A binder for this DUF3572 domain-containing protein from Rhodospirillales faces a surface of mixed chemistry. Leucine, methionine and alanine side chains lie on helices among arginines and glutamates, beside a loop rich in glycine and alanine. The problem is to cover the nonpolar parts without leaving neighboring charges or backbone groups short of partners. All structures and binding outcomes here come from computation rather than measurement.

Target sequence: MGVTAKQGSAPQGGAATQAEIVALRALAWLMSDEDRALRFLTASGCDATSLRRRANDPLLLGSVLDVIMEDEASLIEFSAWADLEPAAAARARRLLPGAWSESQLP

Starting binder, a nanobody (VHH): QVQLVETGGGLVQAGGSLRLSCATSGFDLELTISGWYRQAPGKERELVASIIGKRLTDYADSVKGRFTISRDNAKNTISLEMNSLKPDDTAVYYCNIEDLIRKGEENWGQGTQVTVSS

Computed backbone of the complex, before any changes:
């Protein structure tokens, strides 16, 4: 059962889950630095317009965490910035679609 | 209890400048997509500029190089600096915030009129 919005705006969904909030903070961290932002957009094939449209897409949010977790230094830096333990990113990733669980790479 | 209030519109001669400001409350701006839209009489509302995070900006082609969007999270403001204004920029300008935590909510100000005379 999702959380229903209370406002008189067009109803759509509820509040972001905790996993989505971690990923949104990761997105904000990536977008706080021009070089990080450019690298993410290049790797994901998004531009600023499509990112704006997809920022609430759980598949995009999962890919944001994937990018950060590929590099230990990025994970540590993001976690410190967000005041989160590094394991929080991995927990959030597992709760978002597209998680690494269907086949394993060495 | 979210609020968006635009200020800074007015009448200006072509070639002039204006700075629009959007005072916000009730948002964690870090977790938003913020932007300015405009609507001229008889036209559809169009995106003018958007900002994600601190620095990822996007502009309509018609305003690139002339307009600058910025966001000050400490002051809870979103600004649009408009330079080299043209009569075609005449429109009502709206501040918009998409709150990523409160899905399905788009938040709009009441708008501020910008009129550029030739």
């Amino acid at each position: 059962m999702g959380v229903t919005a209370k406002q008189g705006s067009a109803p759509q969904g509820g509040a972001a889950t905790q996993a989505e909030i971690v990923a949104l903070r990761a997105l904000a961290w990536l977008m706080s630095d021009e070089d990080r932002a450019l690298r993410f957009l290049t790797a994901s094939g998004c531009d600023a317009t499509s990112l704006r449209r997809r920022a609430n897409d759980p598949l995009l949010l999962g890919s944001v965490l994937d990018v950060i977790m590929e590099d230990e230094a990025s994970l540590i830096e993001f976690s410190a910035w967000a005041d989160l333990e590094p394991a929080a990113a991995a927990r959030a990733r597992r709760l978002l679609p597209g998680a690494w669980s269907e086949s394993q790479l060495p | 209890q979210v609020q968006l209030v635009e200020t800074g519109g007015g009448l200006v001669q072509a070639g002039g400048s204006l700075r629009l400001s959007c005072a916000t409350s009730g948002f964690d701006l870090e977790l938003t997509i913020s932007g300015w839209y405009r609507q001229a009489p008889g036209k559809e509302r169009e995106l003018v500029a958007s900002i994600i995070g601190k620095r990822l900006t996007d502009y309509a082609d018609s305003v690139k190089g002339r307009f600058t969007i910025s966001r000050d999270n400490a002051k809870n403001t979103i600004s649009l600096e408009m330079n080299s204004l043209k009569p075609d920029d005449t429109a009502v300008y709206y501040c918009n915030i998409e709150d990523l935590i409160r899905k399905g909510e788009e938040n709009w100000g009441q708008g501020t009129q910008v009129t550029v005379s030739s």

Residues are numbered sequentially along each chain, not by an antibody scheme. Each candidate is built on the baseline, the best design so far, and compared with it.

## Candidate 1: E98G

E98G is predicted to make the nanobody bind more loosely. Binder E98, in CDR3, only grazes target R52 and N56, and the glycine variant has no reliable placement. Such faint contacts explain little, though losing a negative charge near R52 or loosening the loop could matter. E98 stays.

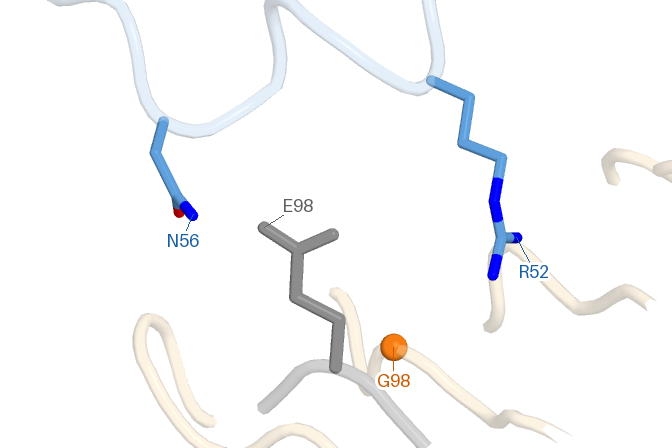
E98G near target R52 and N56, with the old side chain gray, the new one orange and target residues blue. The close-ups each come from a single predicted structure, whose polar contacts are dashed; a bond that most other predictions lack is treated as absent in the text.

## Candidate 2: E30L/G53T

E30L/G53T pushes predicted binding downward. In CDR1, E30 forms a salt bridge with target R25 and rests against W81, while G53 in CDR2 skims target M31. Leucine cannot keep the salt bridge and threonine adds bulk, but with the variant's position uncertain, neither can be singled out. Both are dropped.

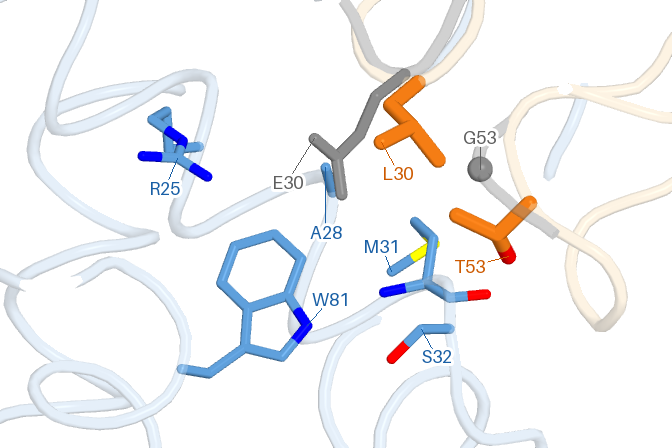
E30L/G53T laid onto the baseline pose, with target R25, A28, M31, S32 and W81.

## Candidate 3: I101M/K103Q

Swapped into the baseline, I101M/K103Q impairs modelled binding. In CDR3, I101 makes a backbone hydrogen bond with target A16, and K103 lies against A16 while pairing with E20. No dependable complex emerges. Neutralizing the lysine is a plausible cause, although the methionine may contribute. The baseline stands.

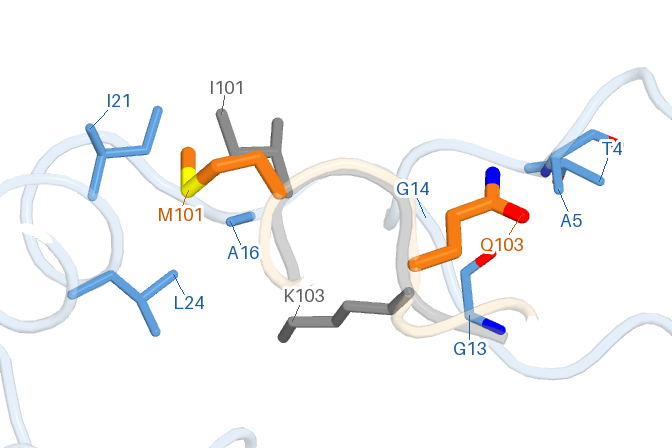
I101M/K103Q laid onto the baseline pose, near target G13, G14, A16, I21 and L24.

## Candidate 4: L100I

The L100I variant's engagement with the target is predicted to fade. L100, in CDR3, packs against target L24 and A55, whereas the isomer leaves the binding mode unresolved. Isoleucine is similarly hydrophobic but branches nearer the backbone, which suggests that shape matters here. Leucine is retained.

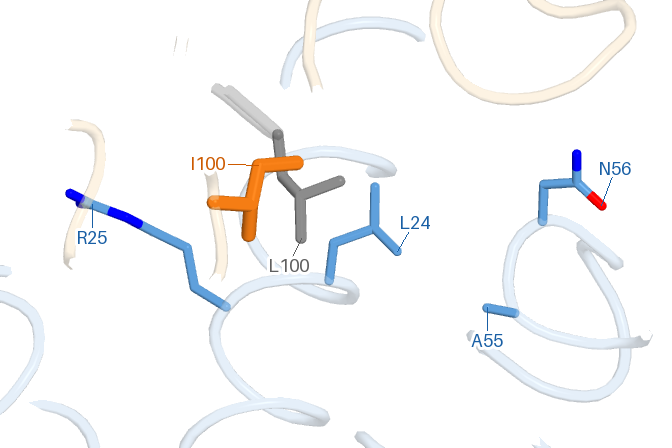
L100I beside target L24, R25, A55 and N56.

## Candidate 5: I101G/K103R

The binder bearing I101G/K103R is expected to engage the target more tightly than the baseline does. G101 preserves the backbone hydrogen bond to target A16, which needs no side chain. R103 keeps the lysine's A16 contact and E20 salt bridge and adds a hydrogen bond, involving backbone, to target N56. Glycine may let the loop settle while arginine offers more hydrogen-bond donors, but their shares cannot be separated. This becomes the baseline.

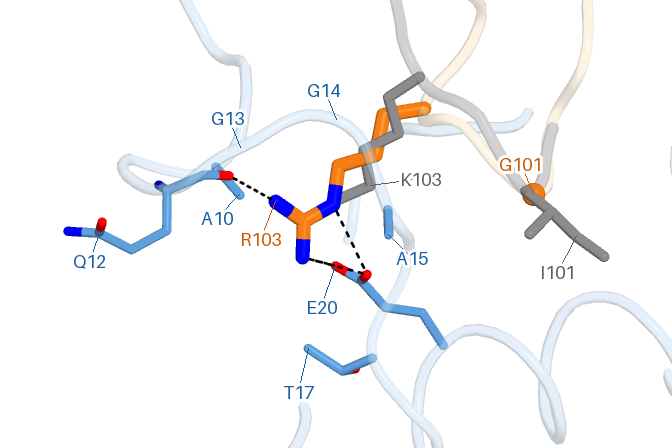
I101G/K103R near target Q12, G13, G14, A15, T17 and E20.

## Candidate 6: L100G/G101T

With L100G/G101T, predicted binding is far looser. The pair removes the leucine that covers target L24 and A55 and puts a branched residue at the backbone link to A16. The variant cannot be placed with confidence, and lost packing or an altered loop could each be responsible. Neither change is kept.

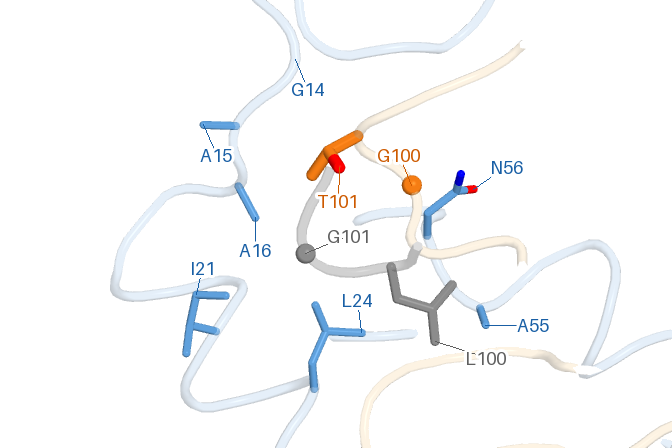
L100G/G101T laid onto the baseline pose, with target A16, I21, L24, A55 and N56.

## Candidate 7: L31Q

L31Q sends computed binding sharply downward. Binder L31, in CDR1, sits against target L24 and R25, and glutamine yields no trustworthy pose. A polar amide is probably a poor substitute for a compact, branched hydrocarbon on this stretch of helix. L31 remains.

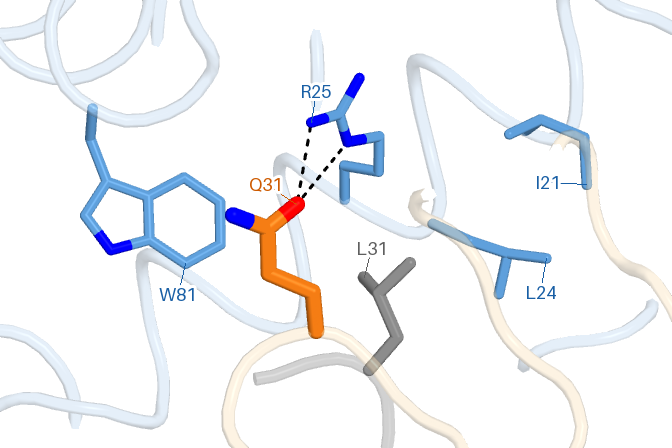
L31Q among target I21, L24, R25 and W81.

## Candidate 8: G53R/R103H

Introduced into the baseline, G53R/R103H severely impairs predicted binding. Arginine brings a long, charged side chain to where G53 brushes target M31. Histidine, shorter and mostly neutral, is ill suited to replace R103 opposite target E20. Either could account for the poorly defined complex, and both are discarded.

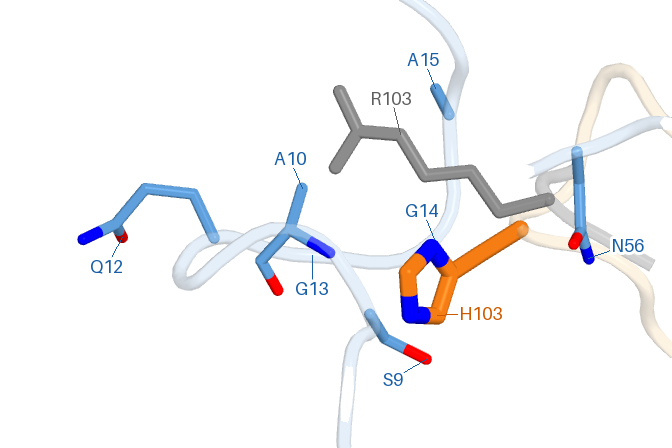
R103H in the variant laid onto the baseline pose, near target Q12, G13, G14, A15 and N56.

## Candidate 9: S50W/R55N

The S50W/R55N variant's modelled engagement intensifies. In CDR2, S50 scarcely reaches target R52, whereas W50 packs against both R52 and A48. Binder position 55 trades its contact with target E34 for hydrogen bonds to the backbones of M31 and S32.

Elsewhere, framework Y37 gains a hydrogen bond to target R52 and binder L100 reaches N56, while I52 loses touch with target L51. Broad aromatic packing and new backbone bonds may both help. The pair is carried forward.

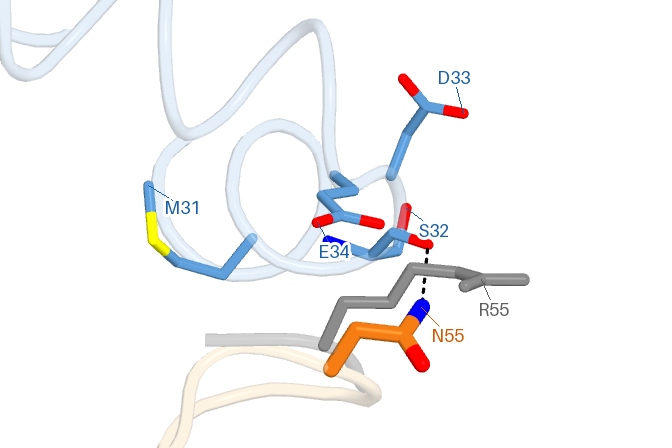
R55N beside target M31, S32, D33 and E34.

## Candidate 10: L100N

The binder bearing L100N is predicted to hold the target far less tightly than the baseline does. L100 now touches target L24, A55 and N56. Asparagine has a similar branching pattern but is polar, and it gives no convincing pose, so nonpolar character seems to matter along with shape. The change is rejected.

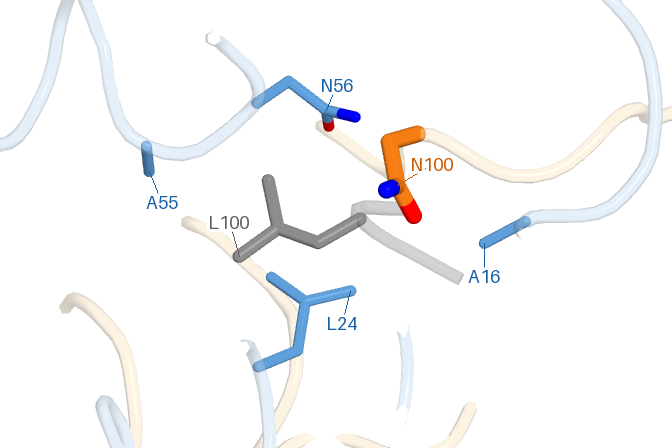
L100N laid onto the baseline pose, with target A16, L24, A55 and N56.

## Candidate 11: L31M

For L31M, the prediction is much looser binding. Methionine keeps this binder position nonpolar, yet the complex becomes uncertain. Like glutamine, it lacks leucine's compact fork, which suggests that the surface of target L24 and R25 selects for that shape. Leucine stays.

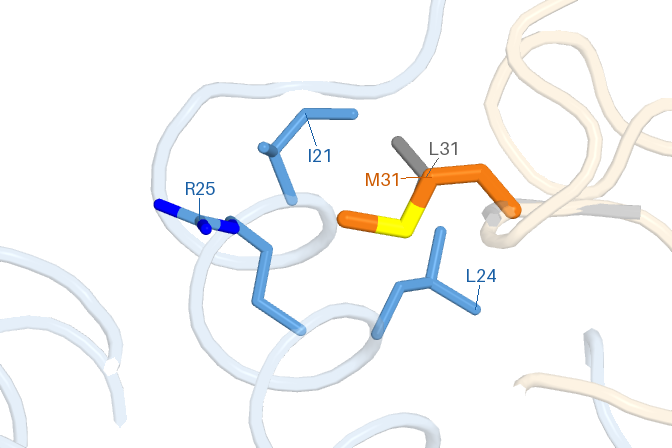
L31M laid onto the baseline pose, with target I21, L24 and R25.

## Candidate 12: L100H

L100H drives predicted binding steeply down. A flat, polar ring replaces the leucine against target L24, A55 and N56, and no firm placement is found. The ring probably matches neither the contour nor the chemistry of this patch. The baseline is unchanged.

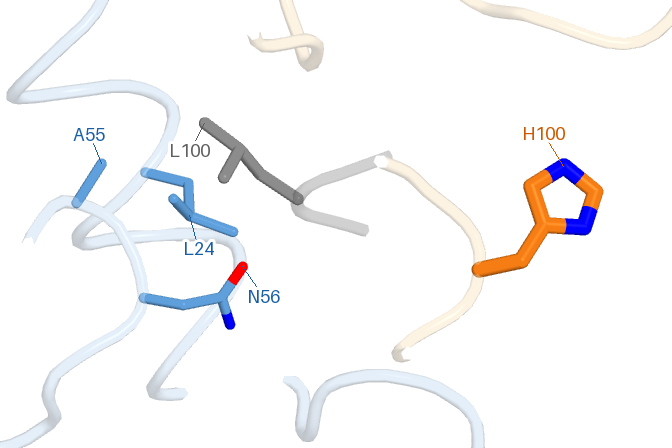
L100H laid onto the baseline pose, with target L24, A55 and N56.

## Candidate 13: G101I/R103L

Placed in the baseline, G101I/R103L greatly weakens modelled binding. R103 at this stage touches target P11, A16 and E20, and leucine cannot reproduce its salt bridge to E20. The variant's orientation is unresolved. Since the starting binder accommodates I101, the lost charge is the likelier cause, though it is not isolated. Both changes are dropped.

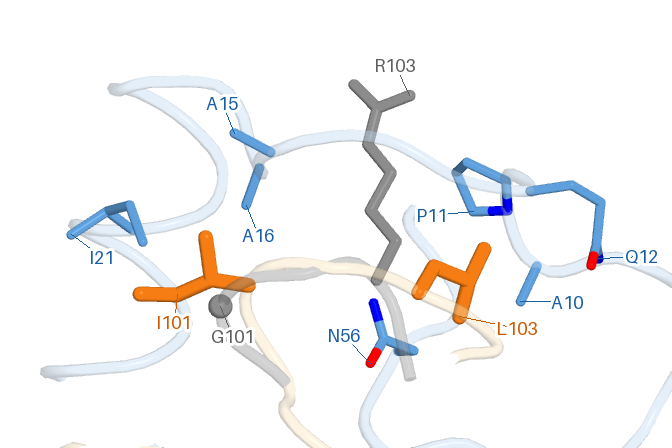
G101I/R103L laid onto the baseline pose, near target P11, Q12, A15, A16, I21 and N56.

## Candidate 14: N55I

The N55I variant's engagement is expected to strengthen. Isoleucine gives up the hydrogen bond to target S32 but keeps the backbone bond to M31 and packs against M31, S32 and D33. Binder K54 also gains a backbone bond to M31. A branched nonpolar side chain appears to seat this CDR2 turn better than the amide does. I55 joins the baseline.

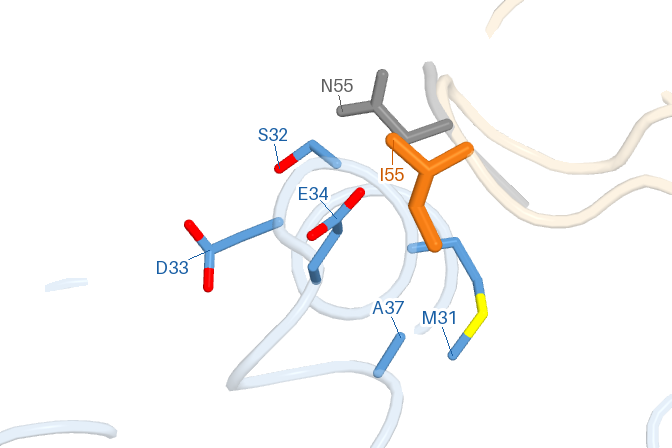
N55I beside target M31, S32, D33, E34 and A37.

## Candidate 15: D58E/L100N

The binder bearing D58E/L100N has far weaker predicted binding than the baseline. D58, in CDR2, now makes only marginal contact with target T49, while L100 covers L24 and A55. The variant has no credible pose. L100N alone was already very costly, so this says little about D58E. Neither is adopted.

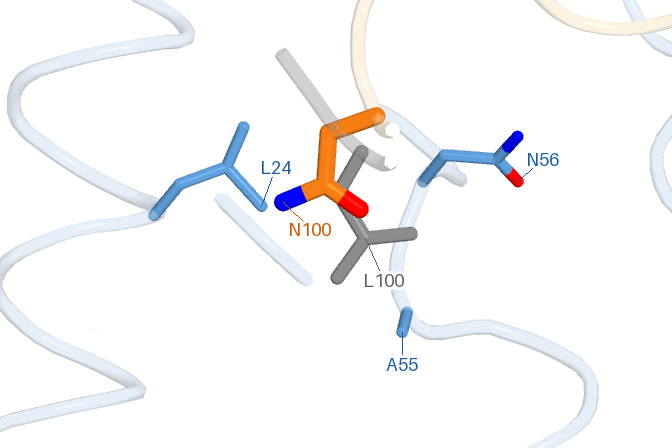
L100N in the variant laid onto the baseline pose, with target L24, A55 and N56.

## Candidate 16: I55R/G101L

With I55R/G101L, computed binding is much looser. Binder R55 touches only target E34, forfeiting the isoleucine's packing and backbone bond to M31. L101 keeps the bond to target A16 and adds contact with I21. However, binder I52 loses M31 and R103 loses A16. The weakened hold around M31 may explain much of the decline, but both loops are disturbed. The baseline is kept.

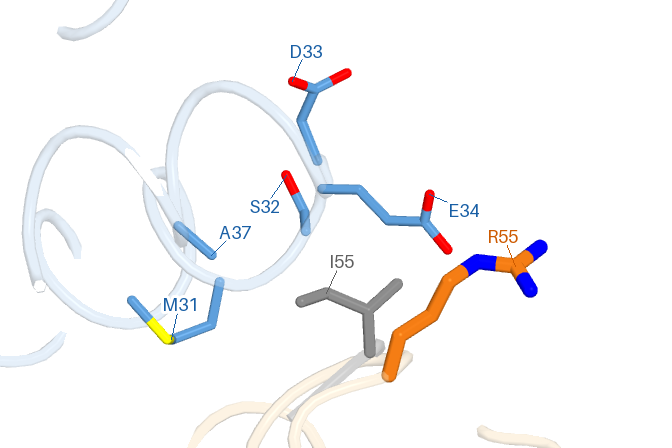
I55R beside target M31, S32, D33, E34 and A37.

## Candidate 17: I52F/G53A

I52F/G53A moves predicted binding upward. Binder I52 touches target M31 and R52, whereas F52 lies across L27, A28 and M31. A53 turns glycine's glancing contact into packing against A28 and M31. In CDR3, L100 and G104 gain hydrogen bonds involving backbone to target N56 as R103 loses its own. Together, the ring and the methyl group seem to cover the nonpolar helix face more fully. Both enter the baseline.

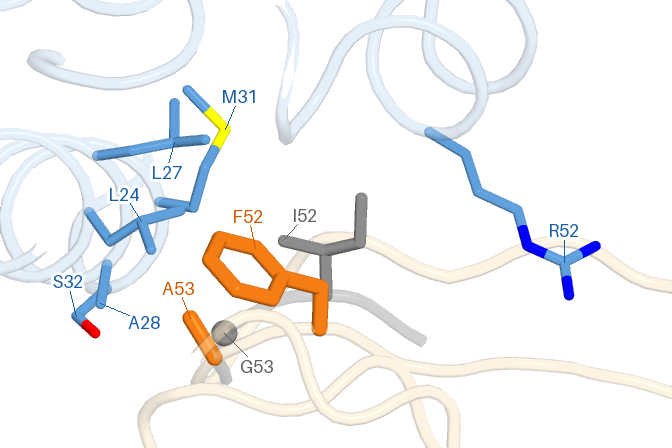
I52F/G53A with target L24, L27, A28, M31, S32 and R52.

## Candidate 18: W50S/E106Q

Swapped into the baseline, W50S/E106Q impairs predicted binding. S50 touches and hydrogen-bonds to target R52 but lacks the tryptophan's contact with A48. In CDR3, Q106 loses the glutamate's fleeting contact with target K6, and E98 loses a salt bridge to R52. The new hydrogen bond apparently does not repay these losses, though the two changes cannot be disentangled. Neither is kept.

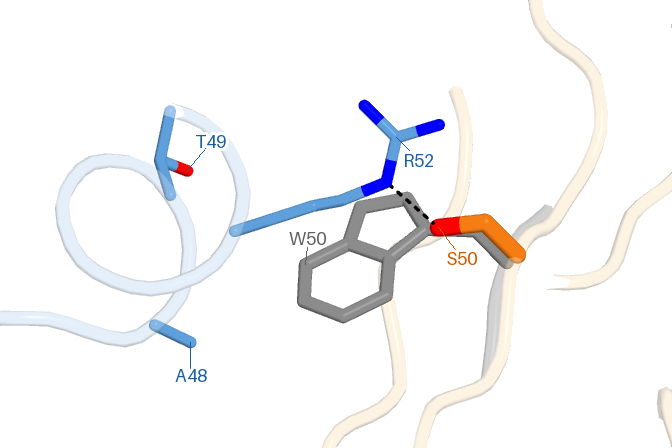
W50S near target A48, T49 and R52.

## What the target asks of a binder

The best design is candidate 17, which carries S50W/I52F/G53A/R55I/I101G/K103R relative to the start. Its predicted binding is far better than the starting nanobody's, and its interface is modelled with confidence.

Final sequence: QVQLVETGGGLVQAGGSLRLSCATSGFDLELTISGWYRQAPGKERELVAWIFAKILTDYADSVKGRFTISRDNAKNTISLEMNSLKPDDTAVYYCNIEDLGRRGEENWGQGTQVTVSS

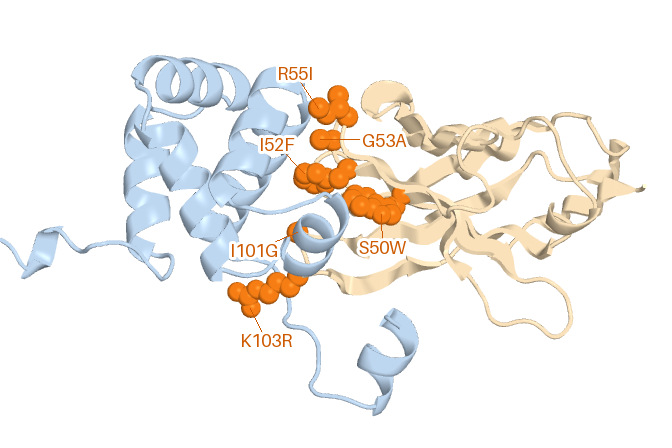
The final complex, with the target pale blue, the binder pale orange and side chains that differ from the start as orange spheres.

The predictions favor a closely fitted nonpolar core. Binder L31 and L100 both meet target L24, and every replacement tried fares worse, even a hydrophobic one. In CDR2, aromatic F52, small A53, branched I55 and L56 surround target M31, whose backbone bonds to those of binder K54 and I55.

They also favor keeping partners for the target's charges: binder E30 for R25, R103 for E20, and E98 for R52, which is further held by Y37, I33 and the aromatic W50. Binder G101 meets target A16 through its backbone alone, while L100 and G104 hydrogen-bond to N56.

The predictions argue against replacing either core leucine or removing the glutamate at binder position 98. Less certainly, because these changes come only in pairs, they argue against losing the charge at 30 or 103, shrinking W50, returning arginine to 55, or putting anything larger than alanine at 53.